# Side-chain replacements in a minibinder against Cmr5

The target was the CRISPR type III-B/RAMP module-associated protein Cmr5.

Target sequence: MIYRNLDHDRALYAYKCVEKIEGGGDETEKKKYRSAVLASGALIHKSGLMQTLAFYLSKKDKEYYKQLAGHILHWDYVYGGAELPLNTYHKLLNLSDEEVMYRTQEAKALILWLKRFAEAMLEKGEE

Starting binder sequence: SFFEDDAEEKAFIIDLADLAISMAANGKGNEDFEGLLKALRKLIAANPDPEFSKAMFERLKRELN

A model of the two together, with the target as the first chain:
Amino acid sequence: MIYRNLDHDRALYAYKCVEKIEGGGDETEKKKYRSAVLASGALIHKSGLMQTLAFYLSKKDKEYYKQLAGHILHWDYVYGGAELPLNTYHKLLNLSDEEVMYRTQEAKALILWLKRFAEAMLEKGEE
Amino acid sequence: SFFEDDAEEKAFIIDLADLAISMAANGKGNEDFEGLLKALRKLIAANPDPEFSKAMFERLKRELN
């Protein structure tokens, strides 16, 4: 097997995430997911990865936040996508500062692709 | 597409073409690849710059065998 470009793996994963959102039947949820993705990079920069994920997961009635949190959490190829986002988040609370920093960089790189696919595939909301 | 800036859309299309070409070179002929390629072709066809669209379709034809 030829060595894979990790950024290409992030892009393919991001495509699959956004394709699933696009295929859903609730147009309002798609628009809110798009808006959340577009705001996520700045929020991570300002507040950090773990606080941003905690914010998303604290909004239990906001399915789009839970979906976005799950997409970010489950990109980590060590933890499969079958777990609930909150379960994966709890596992991350035990990480060292260095491990959190690495995952923050990975989340930022993933979010650049999520943003681009969201802009390509999901309609903008009325804001 | 729902990009507000054509330059950003073109840059995305170029990067997406690079991705598709790389996946084809690595033997990734699966459902995910075919879906990505279909989305890419749709974006190219919808771009308002016909010279850009022609160049991108020709690039894909040349590079994807």

All structures were predicted, and every binding outcome was computed from them rather than measured.

## 1. p.Asp18Val

With p.Asp18Val in place, the binder was predicted to bind far worse than the starting design. Asp18, in binder helix 1, had only grazed target His8, yet the valine mutant could not be placed on the target with confidence. So marginal a contact did not explain the loss. The starting design remained the current lead.

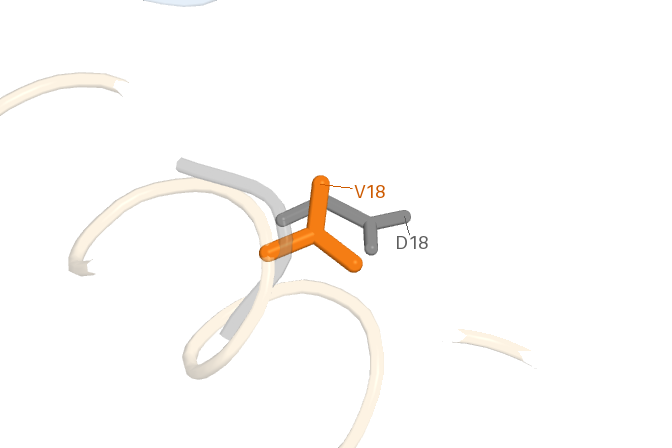
Close-up of p.Asp18Val, with the old side chain gray and the new one orange; target residues, blue in these views, were too distant to draw here. Each close-up shows one of several predicted models, with close polar atoms joined by dashes; only those that persist from model to model count as bonds in the text.

## 2. p.Leu36Trp + p.Ala39Phe

The p.Leu36Trp + p.Ala39Phe form was modelled to grip the target about as tightly as the current lead. In binder helix 2, Trp36 kept the leucine's packing against target Tyr15 and Phe117 and added Leu12. Ala39 had only brushed target Tyr15, whereas Phe39 lay against Tyr15, Phe117 and Met121. However, binder Met23 lost target Leu12 and binder Leu43 lost target Ala120, so the larger rings may merely have traded contacts. Neither was kept.

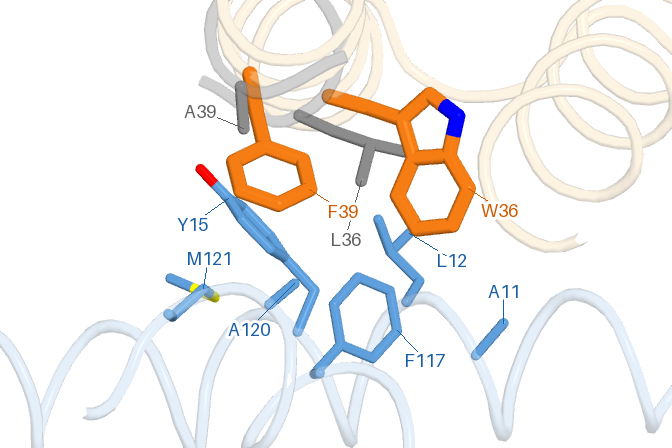
Close-up of p.Leu36Trp + p.Ala39Phe with target Leu12, Tyr15, Phe117 and Met121.

## 3. p.Phe12Glu

Applied to the current lead, p.Phe12Glu strongly disfavored predicted binding. Phe12, in binder helix 1, had nestled against target Trp113, Arg116, Phe117 and Ala120. Glutamate gave no reliable binding pose and was dropped. Even with an arginine nearby, a carboxylate probably could not stand in for a ring on this largely nonpolar patch.

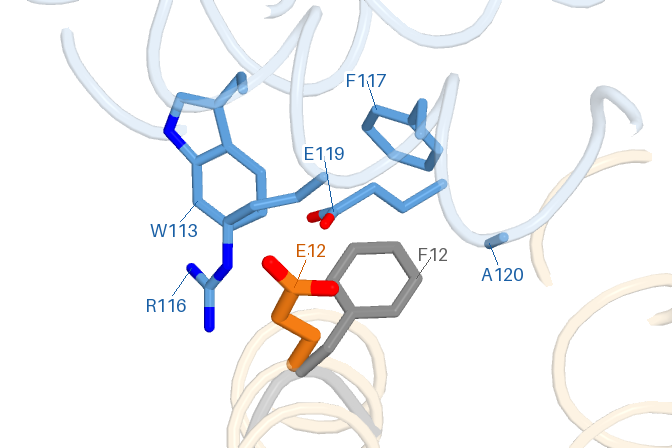
The p.Phe12Glu mutant laid onto the earlier design's pose, with target Trp113, Arg116, Phe117 and Ala120.

## 4. p.Phe57Glu

With p.Phe57Glu, the binder was expected to bind better than the current lead. Position 57, in binder helix 3, made no lasting target contact as either residue, so the contacts did not explain the gain. The mutant became the current lead.

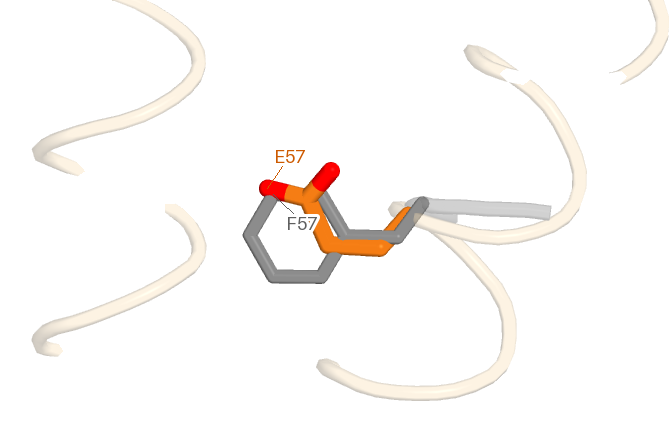
Close-up of p.Phe57Glu, with no target residue near enough to draw.

## 5. p.Asp15Glu + p.Asn26Asp

The p.Asp15Glu + p.Asn26Asp form had a far weaker predicted grip than the current lead. In binder helix 1, Glu15 kept the salt bridge to target Arg116 but lost the packing against it, while Asp26 gave up the asparagine's contact with target Ile2. Binder Phe3 also left target Arg116. New packing by binder Met23, Leu36 and Ala39, against target His8, Leu12 and Tyr15 respectively, did not compensate. The loss could not be assigned to either replacement alone, and both were discarded.

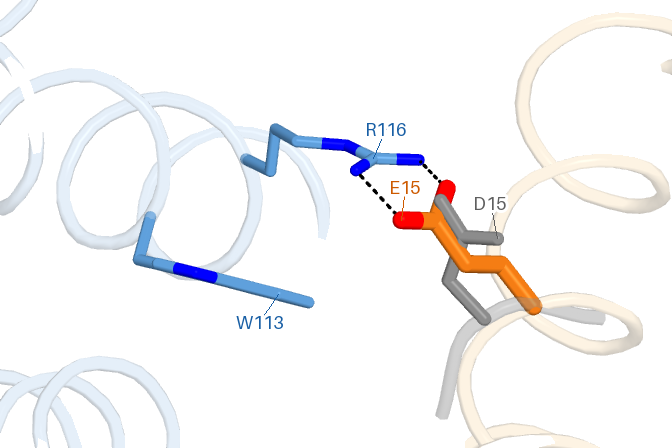
Close-up of p.Asp15Glu with target Trp113 and Arg116.

## 6. p.Phe12Met

Introduced into the current lead, p.Phe12Met heavily disfavored computed binding. Whereas the binder's phenylalanine had rested against target Trp113, Arg116, Phe117 and Ala120, the methionine mutant had no dependable placement and was set aside. Methionine is nonpolar but flexible, which suggested that this patch needed the flat, rigid ring as well as hydrophobicity.

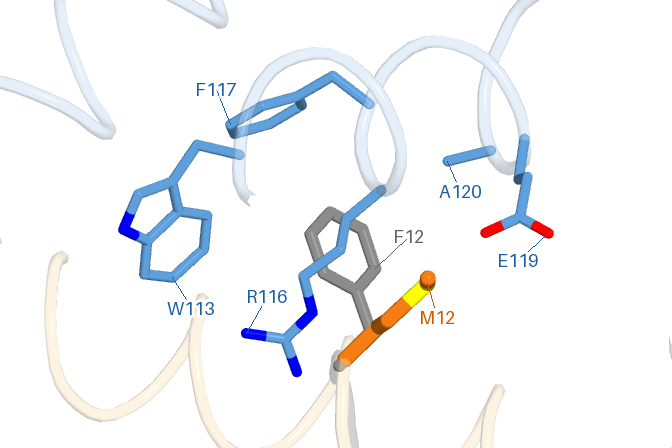
The p.Phe12Met mutant laid onto the earlier design's pose, with target Trp113, Arg116, Phe117 and Ala120.

## 7. p.Ala39Val

With p.Ala39Val in place, the binder was predicted to bind far better than the current lead. The helix 2 alanine had scarcely reached target Tyr15, but valine packed against target Phe117 and Met121, plausibly filling nonpolar space that a methyl group had left open.

Elsewhere, binder Asp15 gained packing against target Trp113, and binder Lys42 formed a hydrogen bond to the backbone of target Ala120. Binder Phe2 took over from Ser1 against that alanine, giving up target Met121 and a backbone hydrogen bond to target Glu119. This mutant, carrying Val39 and Glu57, became the current lead.

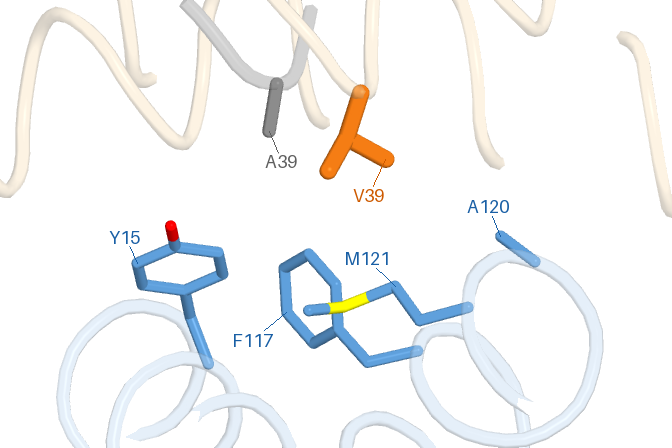
Close-up of p.Ala39Val with target Tyr15, Phe117, Ala120 and Met121.

## 8. p.Ala7Glu

The p.Ala7Glu form was computed to hold the target about as tightly as the current lead. Neither residue at this helix 1 position of the binder touched the target consistently, so the added charge apparently had no partner there. Ala7 stayed.

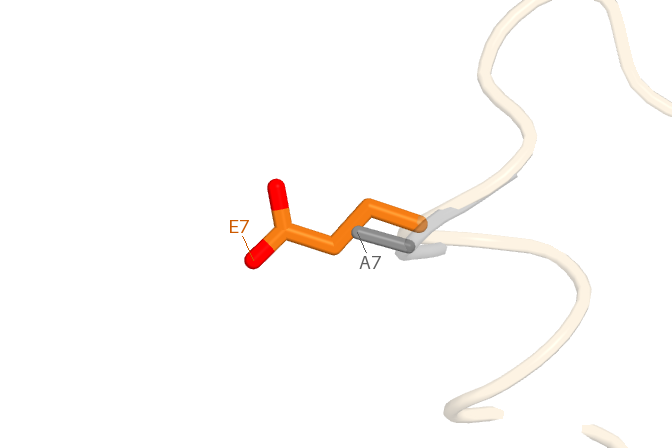
Close-up of p.Ala7Glu, with no target residue near enough to draw.

## 9. p.Ala20Val

Applied to the current lead, p.Ala20Val was roughly neutral for predicted binding. Position 20, in binder helix 1, had no persistent target contact before or after. Binder Asp15 picked up packing against target Arg116 without evident benefit, and the current lead was unchanged.

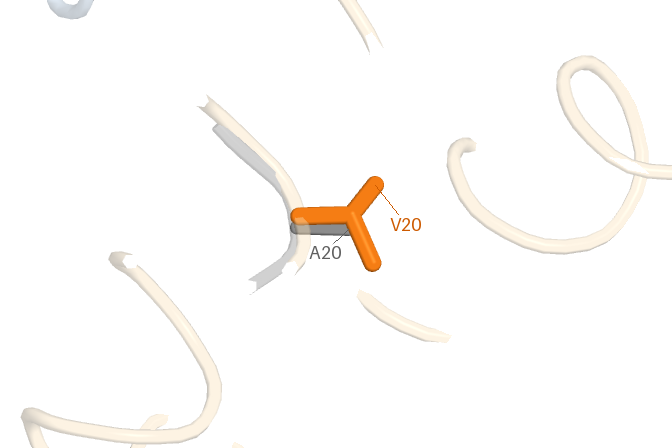
Close-up of p.Ala20Val, with no target residue near enough to draw.

## 10. p.Asp32His

With p.Asp32His, the binder was expected to bind about as well as the current lead. Asp32, in binder helix 2, had packed against target Leu12 and Lys16 and formed a salt bridge with the lysine. Histidine instead lay against target Tyr15 and Lys16 and hydrogen-bonded to Glu19. One polar interaction seemed to make up for the other, and Asp32 was retained.

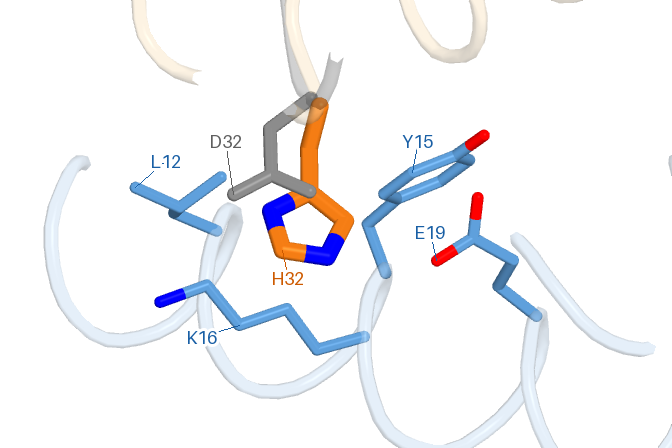
Close-up of p.Asp32His with target Leu12, Tyr15, Lys16 and Glu19.

## 11. p.Asp15Trp

The p.Asp15Trp form was modelled to grip far less tightly than the current lead. Binder Asp15 had packed against target Trp113 and formed a salt bridge with Arg116. Tryptophan spread over target Asp7, His8, Ala11 and Trp113 but could not supply that charge pair. Broader contact was apparently no substitute for a small, well-placed acid, and the replacement was rejected.

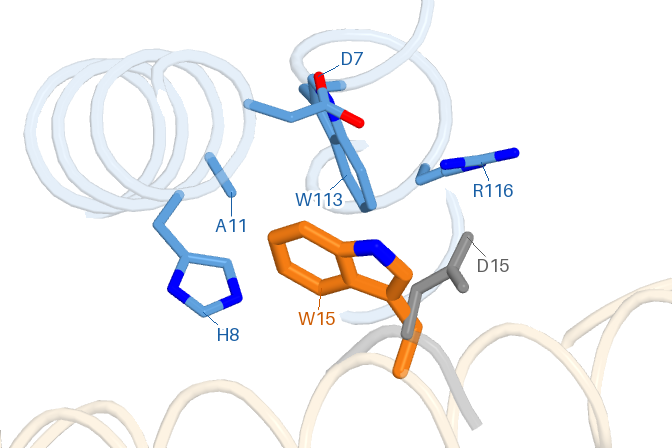
Close-up of p.Asp15Trp with target Asp7, His8, Ala11, Trp113 and Arg116.

## 12. p.Phe3Leu

Made in the current lead, p.Phe3Leu left computed binding about the same. In the binder's N-terminal loop, Phe3 had leaned on target Arg116 and Glu119, and leucine kept only Glu119. Meanwhile, binder Glu8 gained a salt bridge with target Arg116 and binder Phe12 regained target Ala120, perhaps offsetting the loss. The leucine was not carried forward.

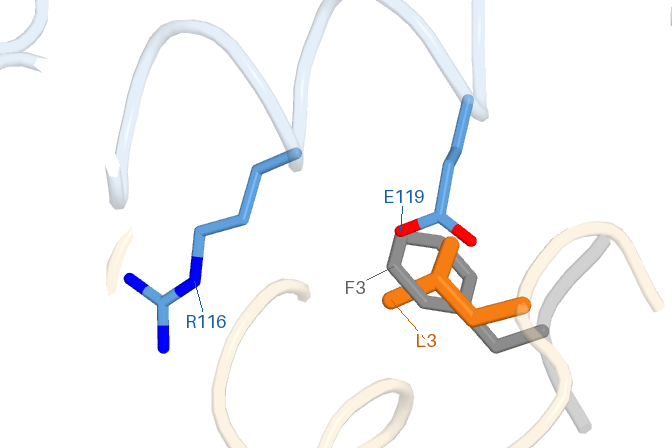
Close-up of p.Phe3Leu with target Arg116 and Glu119.

## 13. p.Phe12Gln

With p.Phe12Gln in place, the binder was predicted to bind far worse than the current lead. Glutamine packed against target Leu112, Trp113 and Arg116 and hydrogen-bonded to Arg116 and the Leu112 backbone, but it lost the ring's contact with target Phe117.

Binder Phe2 and Phe3 also lost packing, while binder Glu9 met target Arg116. Binder Asp15 gained a backbone hydrogen bond with target His8 but came near the like charge of target Asp7. As with glutamate and methionine, the missing aromatic ring was the likeliest cause of the decline. Phe12 stayed.

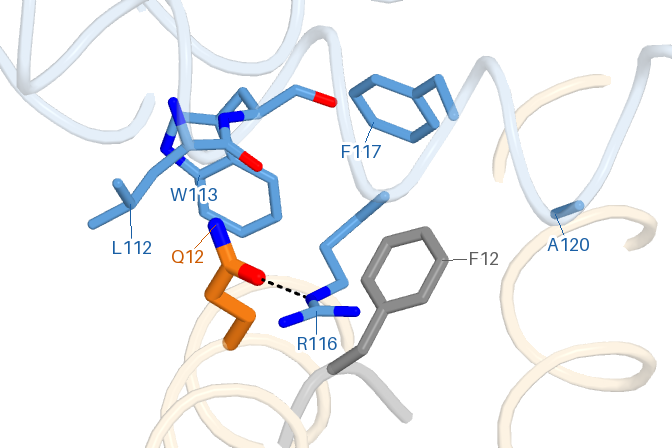
Close-up of p.Phe12Gln with target Leu112, Trp113, Arg116 and Phe117.

## 14. p.Val39Leu

The p.Val39Leu form had much the same predicted grip as the current lead. Like valine, the binder's leucine sat against target Phe117 and Met121. Binder Phe3 and Phe12 gained packing against target Ala120, while binder Lys42 lost its hydrogen bond to that residue's backbone. Either branched aliphatic side chain seemed to suit the site, and Val39 was kept.

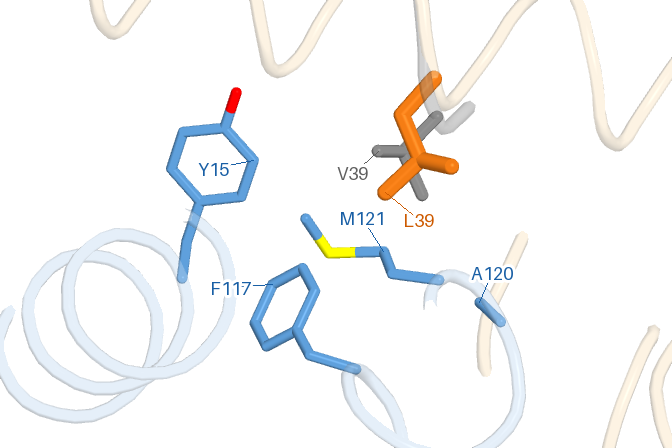
Close-up of p.Val39Leu with target Tyr15, Phe117, Ala120 and Met121.

## 15. p.Lys28Glu

Applied to the current lead, p.Lys28Glu was essentially neutral for modelled binding. In the starting design, this binder loop lysine had formed a salt bridge with target Asp9 and sat near target Arg4. In the current lead it had no stable target contact, nor did glutamate make one, which probably explained why charge reversal mattered so little. The replacement was not adopted.

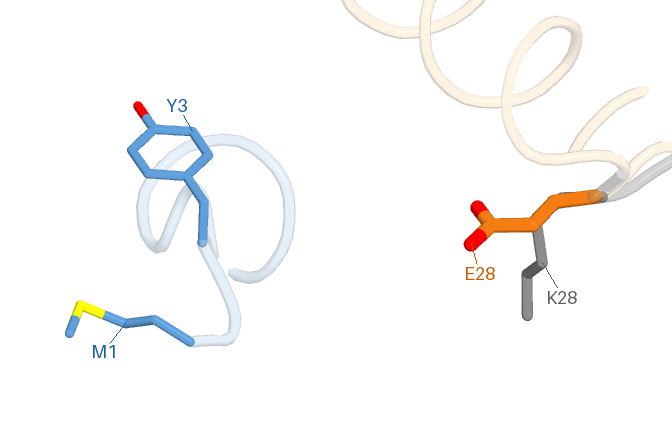
Close-up of p.Lys28Glu with target Met1 and Tyr3.

## 16. p.Leu16Ile

With p.Leu16Ile, the binder was expected to bind about as well as the current lead. Both isomers reached from binder helix 1 to target Phe117, suggesting that this nonpolar contact tolerated a shift in branching. Leu16 remained.

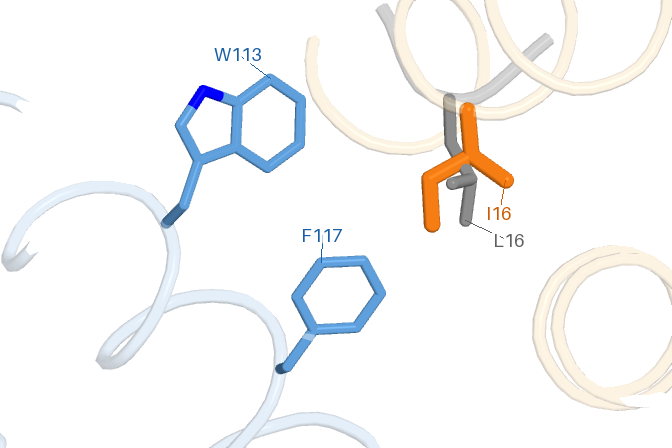
Close-up of p.Leu16Ile with target Trp113 and Phe117.

## 17. p.Ala20Val + p.Leu43Val

The p.Ala20Val + p.Leu43Val form was computed to grip more tightly than the current lead. Binder Val20, like the alanine, made no regular target contact. In binder helix 2, Val43 only skimmed target Ala120, against which leucine had packed. Binder Phe12 now reached Ala120, and binder Glu4 formed a salt bridge with target Lys124.

Because p.Ala20Val alone had been neutral, the gain presumably required p.Leu43Val, by itself or in combination. A shorter side chain at 43 may have let neighboring residues settle against the target. Both replacements entered the current lead.

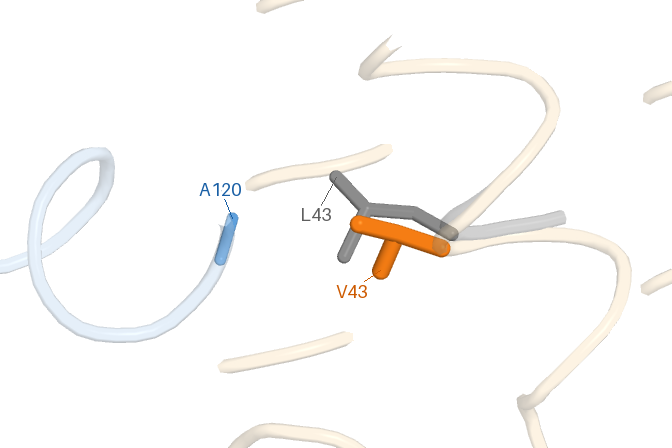
Close-up of p.Leu43Val with target Ala120.

## 18. p.Leu19Ser + p.Ser22Thr

Added to the current lead, p.Leu19Ser + p.Ser22Thr made little difference to predicted binding. In binder helix 1, Ser19 kept the leucine's contact with target His8 and added a hydrogen bond to it. Ser22 had hardly met that histidine, whereas Thr22 hydrogen-bonded to it and packed against both it and target Tyr3. Binder Val39 also regained target Phe117. The new hydrogen bonds may only have repaid the cost of removing water from polar groups. Neither replacement was kept.

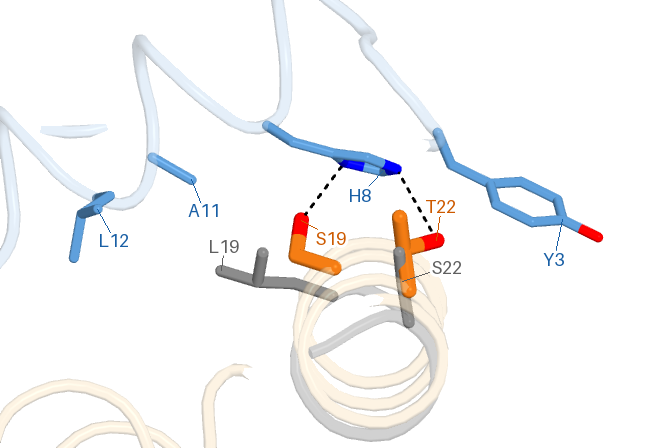
Close-up of p.Leu19Ser + p.Ser22Thr with target Tyr3, His8, Ala11 and Leu12.

## What the predictions favored

Mutant 17 was the best design overall. It carried p.Ala20Val + p.Ala39Val + p.Leu43Val + p.Phe57Glu, had a confidently modelled interface, and was predicted to bind far better than the starting design.

Final binder sequence: SFFEDDAEEKAFIIDLADLVISMAANGKGNEDFEGLLKVLRKVIAANPDPEFSKAMEERLKRELN

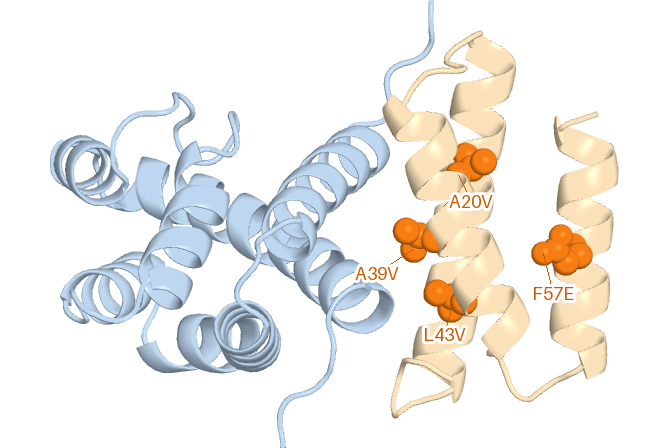
The whole final complex, with the target pale blue, the binder pale orange and the side chains that differ from the start as orange spheres.

The predictions favored a binder that covered the helical target surface from Trp113 to Met121. This called for phenylalanine at binder position 12, against target Trp113, Arg116, Phe117 and Ala120; aspartate at 15, paired with target Arg116; and valine or leucine rather than alanine at 39, beside target Met121. Leucine or isoleucine at binder position 16 and leucine at 36 added nonpolar packing around target Phe117. Binder Glu57 and the Val20 and Val43 pair were also favored, although they made little or no direct contact.

Binder positions 3, 7, 28 and 32, and 19 and 22 together, tolerated the replacements tried without predicted gain. The changes to avoid were exchanging binder Phe12 for a charged, polar or flexible nonpolar chain, putting tryptophan at 15 or valine at 18, and combining Glu15 with Asp26.